Interviewer: The target is a metal-dependent hydrolase from Chloroflexota.

Target sequence: MVPSVEDRTRWIERLARFPEELTARVAGLTPAQLDCRVAGDPWTIAQIVHHCADSHMNSFIRLKLVLTEATPPLKAYDQDAWARMADERAAPIDASLTILRGLHARWVTIFRNVADDEWQKTGIHSESGPMSVVDLLAGYADHCDEHLAQIDRIKAAPDFV

Starting binder: DDDGSPYPFLMRVRLRNPDDGGDPIDVTHYVLFRSRRVDGELVSEYRLDLDGLDDAVAALLRANADAVFATFRRAFA

Computed backbone of the complex, before any changes:
Amino acid sequence: MVPSVEDRTRWIERLARFPEELTARVAGLTPAQLDCRVAGDPWTIAQIVHHCADSHMNSFIRLKLVLTEATPPLKAYDQDAWARMADERAAPIDASLTILRGLHARWVTIFRNVADDEWQKTGIHSESGPMSVVDLLAGYADHCDEHLAQIDRIKAAPDFV
Amino acid sequence: DDDGSPYPFLMRVRLRNPDDGGDPIDVTHYVLFRSRRVDGELVSEYRLDLDGLDDAVAALLRANADAVFATFRRAFA
């Protein structure tokens, strides 16, 4: 199904705003706060920031594959395994914020230029099956907002330092 | 409240067979998604589209809704 102009515009604006909104939420946090693990969440704020960069790099590539290939395979990945890697645990969050600023600018440019007959182009995700261009837009607009809300919940937790 | 109509994601989900020892059942079905901004806060809504399904299929999906939503979240990790 081709998404309405209103829905596309709203979802694209969520992607466009995300790097700034993420930056604002983590601005001024100390290293102890960034590395703080609260009850009920397996990830620290630093890990969430790095995950967003990794996830959105992966989704950016999925979008290019879907737009340039016929029904390409789209590999699932294990986000918890990636969160345990050294860069997601120990790298400065500014590295991932820098990635997101550049990545989202290019990502939004692609979505703003998707032709009407391209929105239903589809790849096959190894776990969930079909994944179209419109699914990538709507799904990652939601992904942005869910992780912003996750950070807000961590900051509000009684055991947050 | 002009957040638009719910968006249907088509999801393949592998469900545990309710018959003991049976093979897993692959079901491809729609998950309806809508985000709304309520008092400046984003609220996401997910539900299964069960309209027009056979009662046994609808019951199986309803019983496994958490697995369906978890599959959605992994796909858009």
């Amino acid at each position: 199904m081709v998404p309405s102009v209103e829905d596309r515009t709203r979802w694209i604006e969520r992607l466009a705003r995300f790097p700034e909104e993420l930056t604002a939420r983590v601005a001024g946090l100390t290293p102890a706060q960034l590395d703080c693990r609260v009850a009920g969440d397996p990830w620290t704020i630093a890990q969430i920031v790095h995950h967003c960069a990794d996830s959105h790099m992966n989704s950016f590539i999925r979008l290019k594959l879907v737009l340039t290939e016929a029904t390409p395979p789209l590999k699932a990945y294990d986000q918890d395994a990636w969160a345990r890697m050294a860069d997601e645990r120990a790298a400065p969050i500014d590295a991932s914020l820098t990635i997101l600023r550049g990545l989202h600018a290019r990502w939004v440019t692609i979505f703003r230029n998707v032709a009407d007959d391209e929105w239903q182009k589809t790849g096959i995700h190894s776990e969930s099956g079909p994944m179209s261009v419109v699914d990538l837009l709507a799904g990652y607009a939601d992904h942005c907002d869910e992780h912003l809300a996750q950070i807000d919940r961590i900051k509000a937790a009684p055991d947050f330092v | 409240d002009d957040d638009g109509s719910p968006y249907p994601f088509l999801m393949r989900v592998r469900l545990r067979n309710p018959d003991d020892g049976g093979d897993p059942i692959d079901v491809t079905h729609y998950v309806l998604f809508r985000s709304r901004r309520v008092d400046g806060e984003l609220v996401s809504e997910y539900r299964l589209d069960l309209d027009g399904l056979d009662d046994a299929v609808a019951a199986l999906l309803r019983a496994n809704a958490d697995a369906v939503f978890a599959t959605f979240r992994r796909a858009f990790a």

Designer: All structures and binding changes here come from computer predictions, not laboratory measurements.

Interviewer: The first mutant combines M11N, R12K and F33L. What do the original residues touch?

Designer: M11 rests against target S128, R12 hydrogen-bonds to the backbone of target S126–S128, and F33 meets target D142. Predicted binding is reduced. No reliable pose emerges, so the cause is unclear, and the start remains the reference.

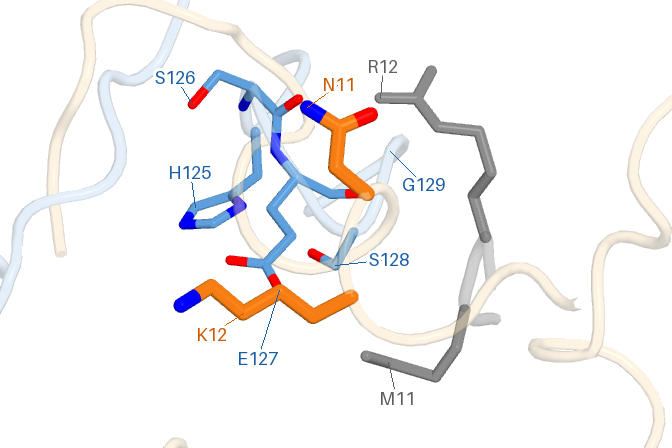
R12K and M11N are overlaid on the reference pose near target H125–G129, with old side chains gray, new ones orange and target residues blue. Dashes in these pictures mark polar contacts in a single prediction; a bond that most other predictions lack is treated as absent in the text.

Interviewer: What about R74H with F76H?

Designer: R74 forms a salt bridge with target E127, while F76 nestles among target M131, D135, G139 and Y140. The calculation disfavors the pair, leaving the pose uncertain. Histidine is mostly uncharged and more polar than phenylalanine, so either contact could suffer.

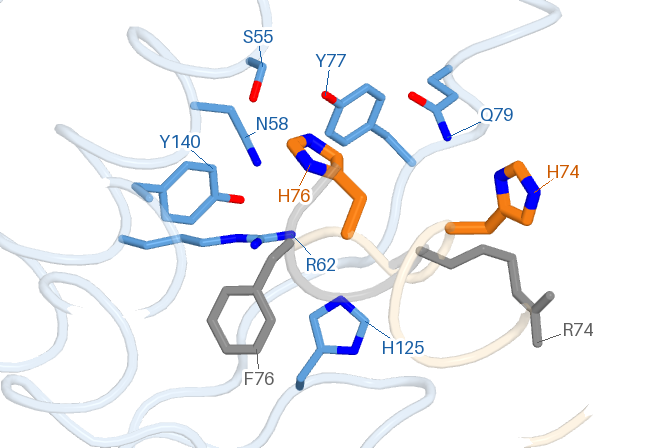
F76H and R74H are overlaid on the reference pose near target R62, H125 and Y140.

Interviewer: And D3S, R74M and A75D?

Designer: D3 grazes target R10, R74 pairs with target E127, and A75's backbone hydrogen-bonds to target R62. This is expected to be a weaker binder. Its placement is unresolved, though losing the salt bridge may contribute.

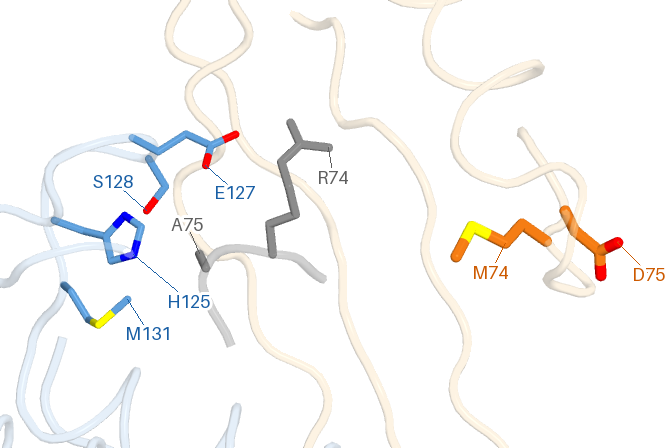
A75D and R74M are overlaid on the reference pose near target H125, E127 and M131.

Interviewer: How do G4D and F33H fare?

Designer: G4, in a loop, brushes target R10, and F33, on the second strand, lies against target D142. Predicted binding is improved, making this the reference. D4 forms a salt bridge with target R10, and H33 hydrogen-bonds to target D142 and E146. Binder S35 also bonds to that glutamate, while binder S44 and Y46 each lose a hydrogen bond. Histidine plausibly suits these acids better than phenylalanine, but the replacements cannot be credited separately.

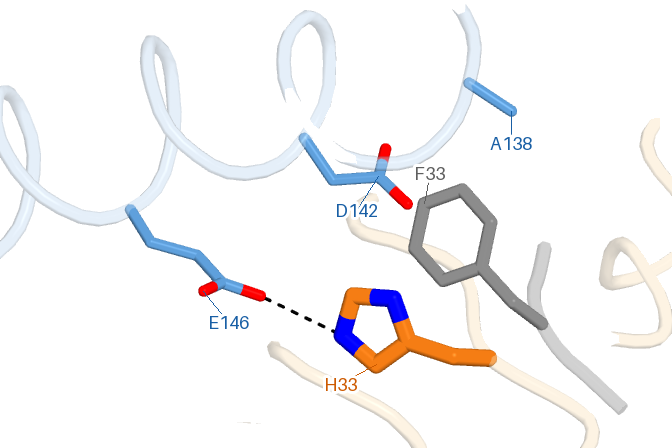
F33H is shown with target A138, D142 and E146.

Interviewer: Take F9Y, R12Y and A77S.

Designer: F9 covers target D135, A138 and G139, and R12 binds the target loop around S128. The terminal A77 hydrogen-bonds through its backbone to target S55, Y77 and Y140. The combination is predicted to be harmful, and without a trustworthy pose I cannot say why.

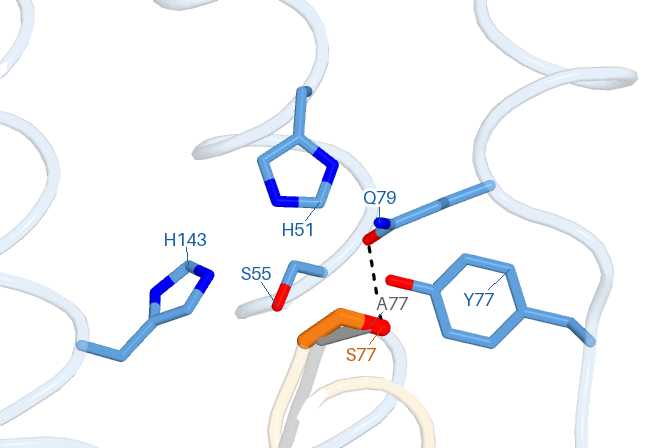
A77S is shown with target S55, Y77 and Q79.

Interviewer: What happens with H33N and L53A?

Designer: H33 bonds to target D142 and E146, whereas L53 has no consistent target contact. The mutant is predicted to destabilize the complex. N33 still touches target D142 but makes neither hydrogen bond, and binder S35 loses its bond too, although binder Y46 regains one to target E146. Asparagine may be too short, but L53A could also affect the fold.

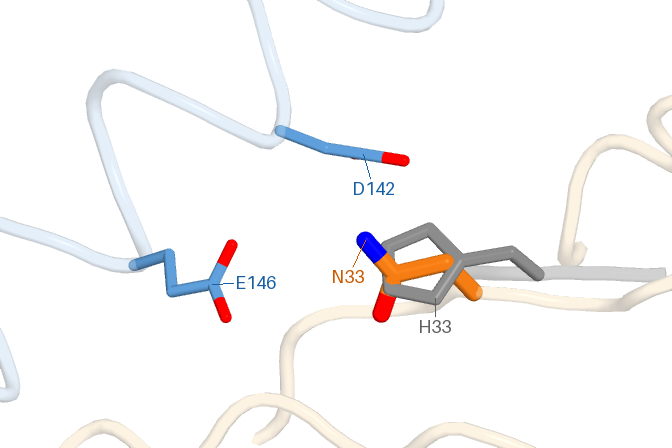
H33N is shown with target D142 and E146.

Interviewer: And T71R alone?

Designer: T71, on the binder's helix, touches target S128. Predicted binding is reduced. R71 hydrogen-bonds to the backbone of target E127, and binder M11 regains contact with target S128, so the contacts don't explain the decline.

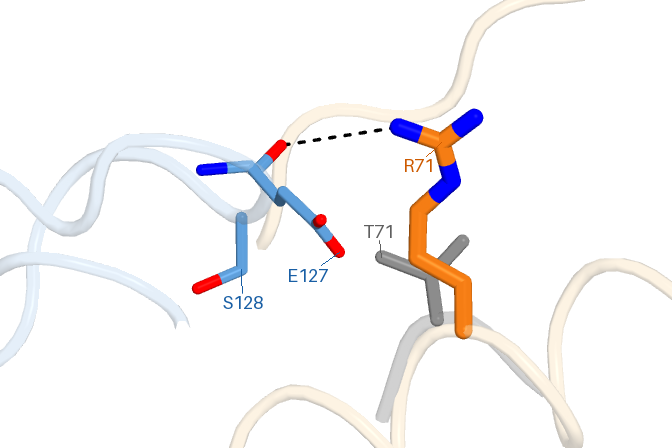
T71R is shown with target E127 and S128.

Interviewer: Consider L10Y, A75K and A77K.

Designer: L10 leans on target P130, while both alanines bond to the target through their backbones. The calculation strongly disfavors this mutant. No dependable pose results, but long lysines might crowd the binder's closely fitted end.

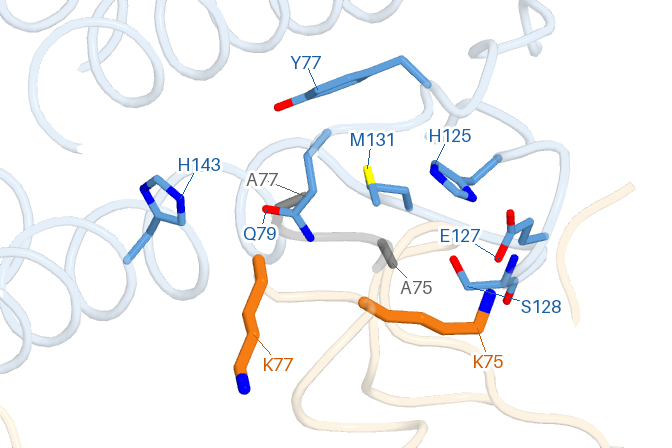
A77K and A75K are overlaid on the reference pose near target Y77, Q79 and H125.

Interviewer: What of Y7V with F76N?

Designer: Y7, on the first strand, contacts target W11, V134 and A138 and hydrogen-bonds to target D135. F76 sits by target M131 and Y140. I expect a much weaker binder, with an uncertain pose. Removing both rings probably sacrifices considerable buried surface.

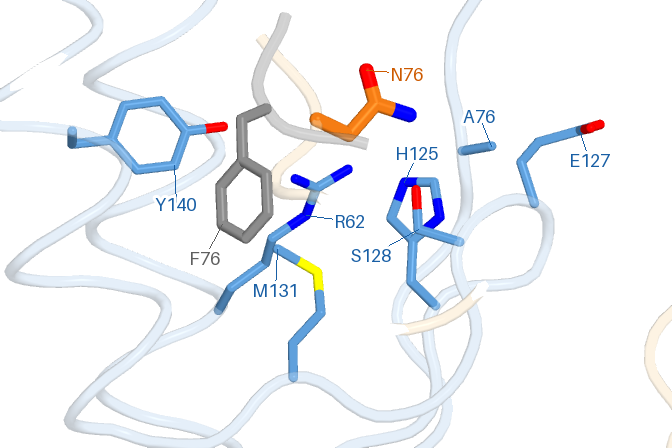
F76N is shown with target H125, M131 and Y140.

Interviewer: And F76H by itself?

Designer: F76 occupies that same patch, from target M131 to Y140. The replacement is predicted to be very harmful, and the binder cannot be placed reliably. Here one change suffices, suggesting that the site needs a large nonpolar ring and a smaller polar one won't do.

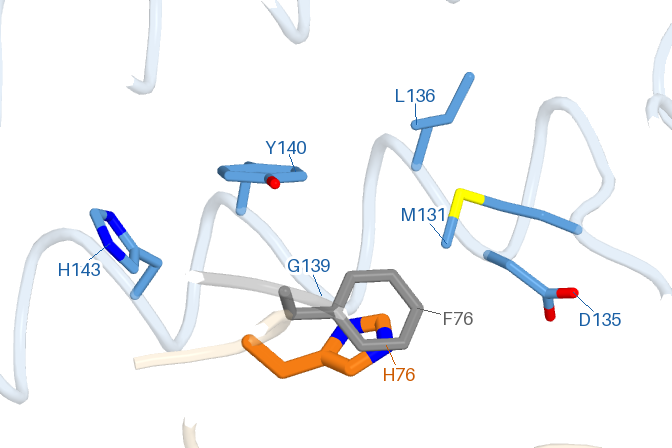
F76H is overlaid on the reference pose near target M131, G139 and Y140.

Interviewer: How about F9E, S35R and A75V?

Designer: F9 lies over target D135, A138 and G139, S35 bonds to target E146, and A75 to target R62. Predicted binding is sharply reduced, with no credible pose. Glutamate beside target D135 could be repelled, though the bulkier arginine or valine might also be responsible.

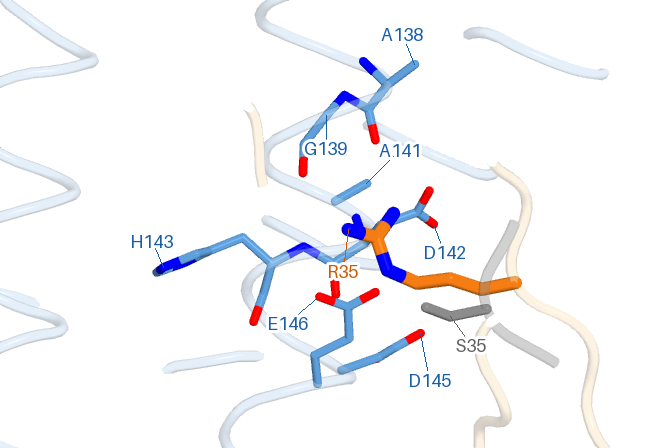
S35R is overlaid on the reference pose near target D142, D145 and E146.

Interviewer: What does Y7I with F76V do?

Designer: Y7 and F76 both border target D135, amid nonpolar neighbors. The pair is predicted to destabilize the complex greatly. The pose is unresolved, but since both replacements are hydrophobic, size, shape or tyrosine's hydroxyl probably matters too.

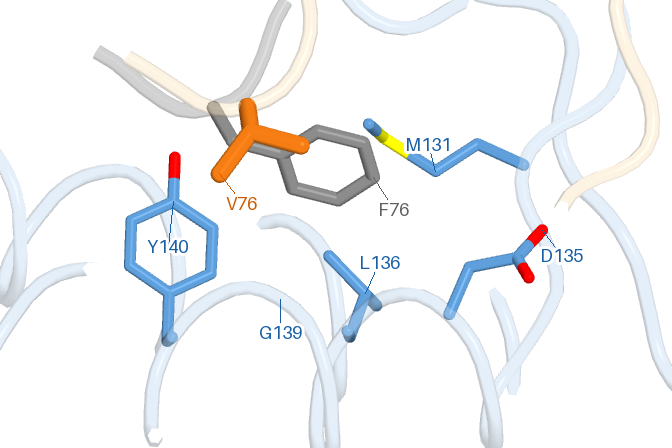
F76V is shown with target M131, G139 and Y140.

Interviewer: And M11P, R12S and L42I?

Designer: M11 now only skims target S128, R12 pairs backbone to backbone with that serine, and L42 touches target D145, E146 and A149. This mutant is heavily disfavored by the calculation and has no settled pose. Proline may distort the strand that positions binder residue 12, though it isn't tested alone.

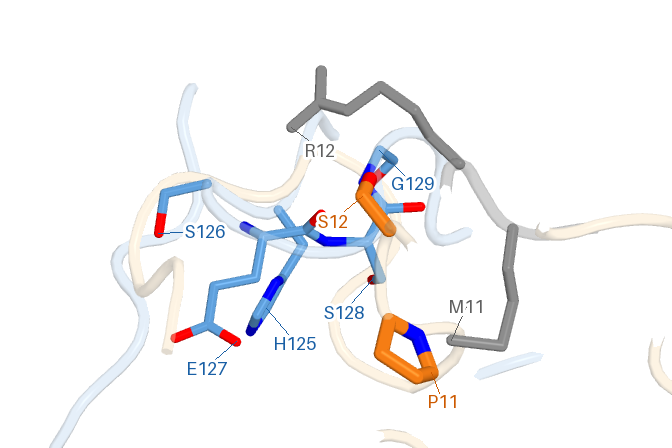
R12S and M11P are overlaid on the reference pose near target H125–G129.

Interviewer: What about R37W?

Designer: R37, on the second strand, sits near another positive charge, target R25. The replacement is predicted to be helpful and joins the reference. W37 hydrogen-bonds to target D145 and lies against target L148 and A149, although binder H33 loses its bond to target E146. Tryptophan likely relieves repulsion while covering nonpolar helix surface.

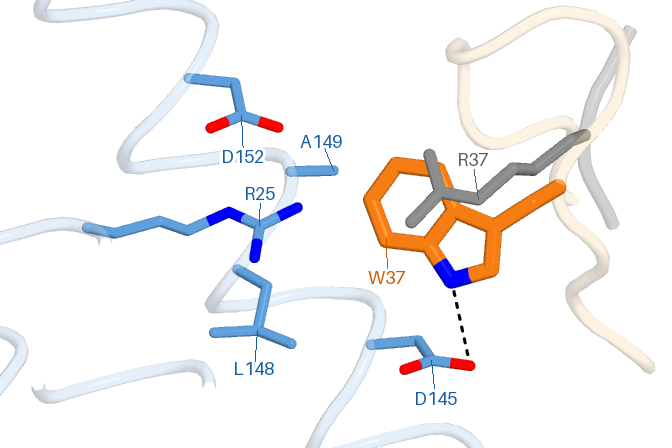
R37W is shown with target R25, D145, L148 and A149.

Interviewer: How do D4A, N17D and L42H fare?

Designer: In this reference, neither D4 nor N17 holds a lasting target contact. L42, on the third strand, meets target D145, E146 and A149. The mutant is predicted to stabilize the complex and becomes the reference. H42 keeps those neighbors, A4 grazes target R10, and D17 has no steady partner. Binder H33 regains its bond to target E146, while binder W37 leaves target L148. Histidine may suit the acidic surroundings better than leucine, but its contribution isn't isolated.

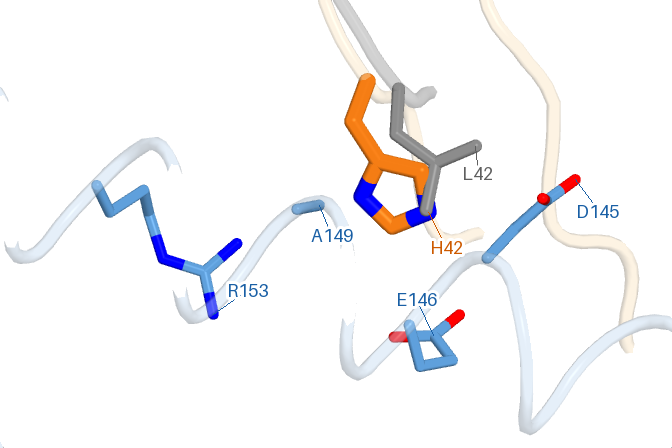
L42H is shown with target D145, E146 and A149.

Interviewer: And D2Y?

Designer: D2, in the opening loop, has no stable partner on the target. Predicted binding is reduced. Y2 settles against target R10, while binder T71 loses contact with target E127. Removing a negative charge near that arginine might cost more than the ring adds, but the contacts leave this open.

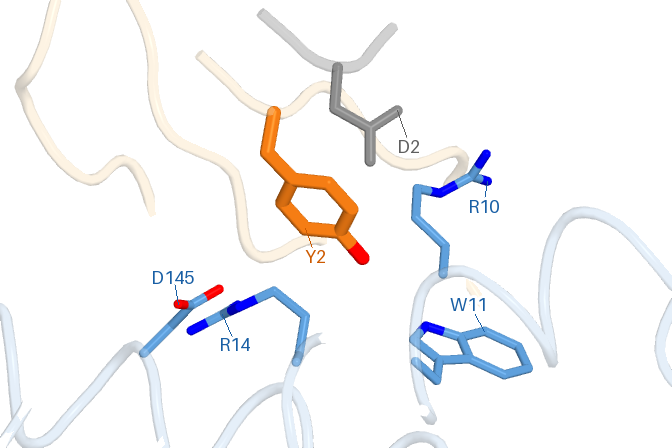
D2Y is shown with target R10, W11 and R14.

Interviewer: Which design comes out best overall?

Designer: The one carrying G4A, N17D, F33H, R37W and L42H relative to the start. It is expected to be a much stronger binder, and its modelled interface is confident.

Final sequence: DDDASPYPFLMRVRLRDPDDGGDPIDVTHYVLHRSRWVDGEHVSEYRLDLDGLDDAVAALLRANADAVFATFRRAFA

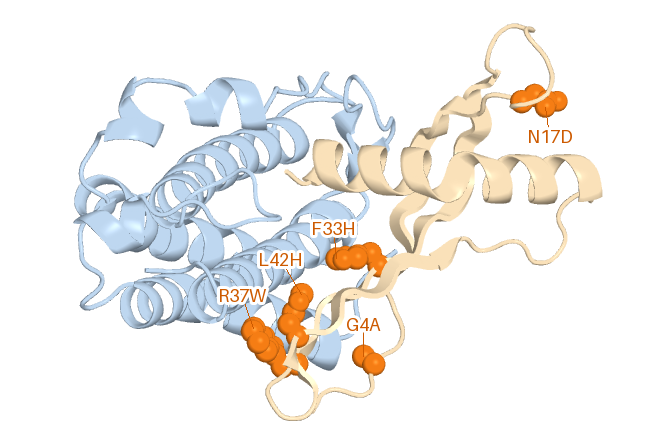
The final complex shows the target in pale blue, the binder in pale orange and side chains differing from the start as orange spheres.

Interviewer: So what does this target want from a binder?

Designer: The predictions favor a large nonpolar ring at binder position 76, against target M131 and Y140. They also support keeping binder Y7 and F9 beside target D135 and A138, though these only change alongside other replacements.

Along the acidic helix face at target D142, D145 and E146, the favored design offers hydrogen-bond donors from binder H33, S35 and S44, with H42 alongside. Binder position 37 does better with tryptophan, over target A149, than with a positive charge near target R25.

Binder R12 and R74 hold the target loop around E127, while the small A75 and A77 bond through their backbones. Mutants altering these are disfavored, although individual blame is uncertain. The predictions argue against shrinking the aromatic anchors, crowding the binder's C-terminal end, or assuming that an added contact, as with T71R or D2Y, means stronger binding.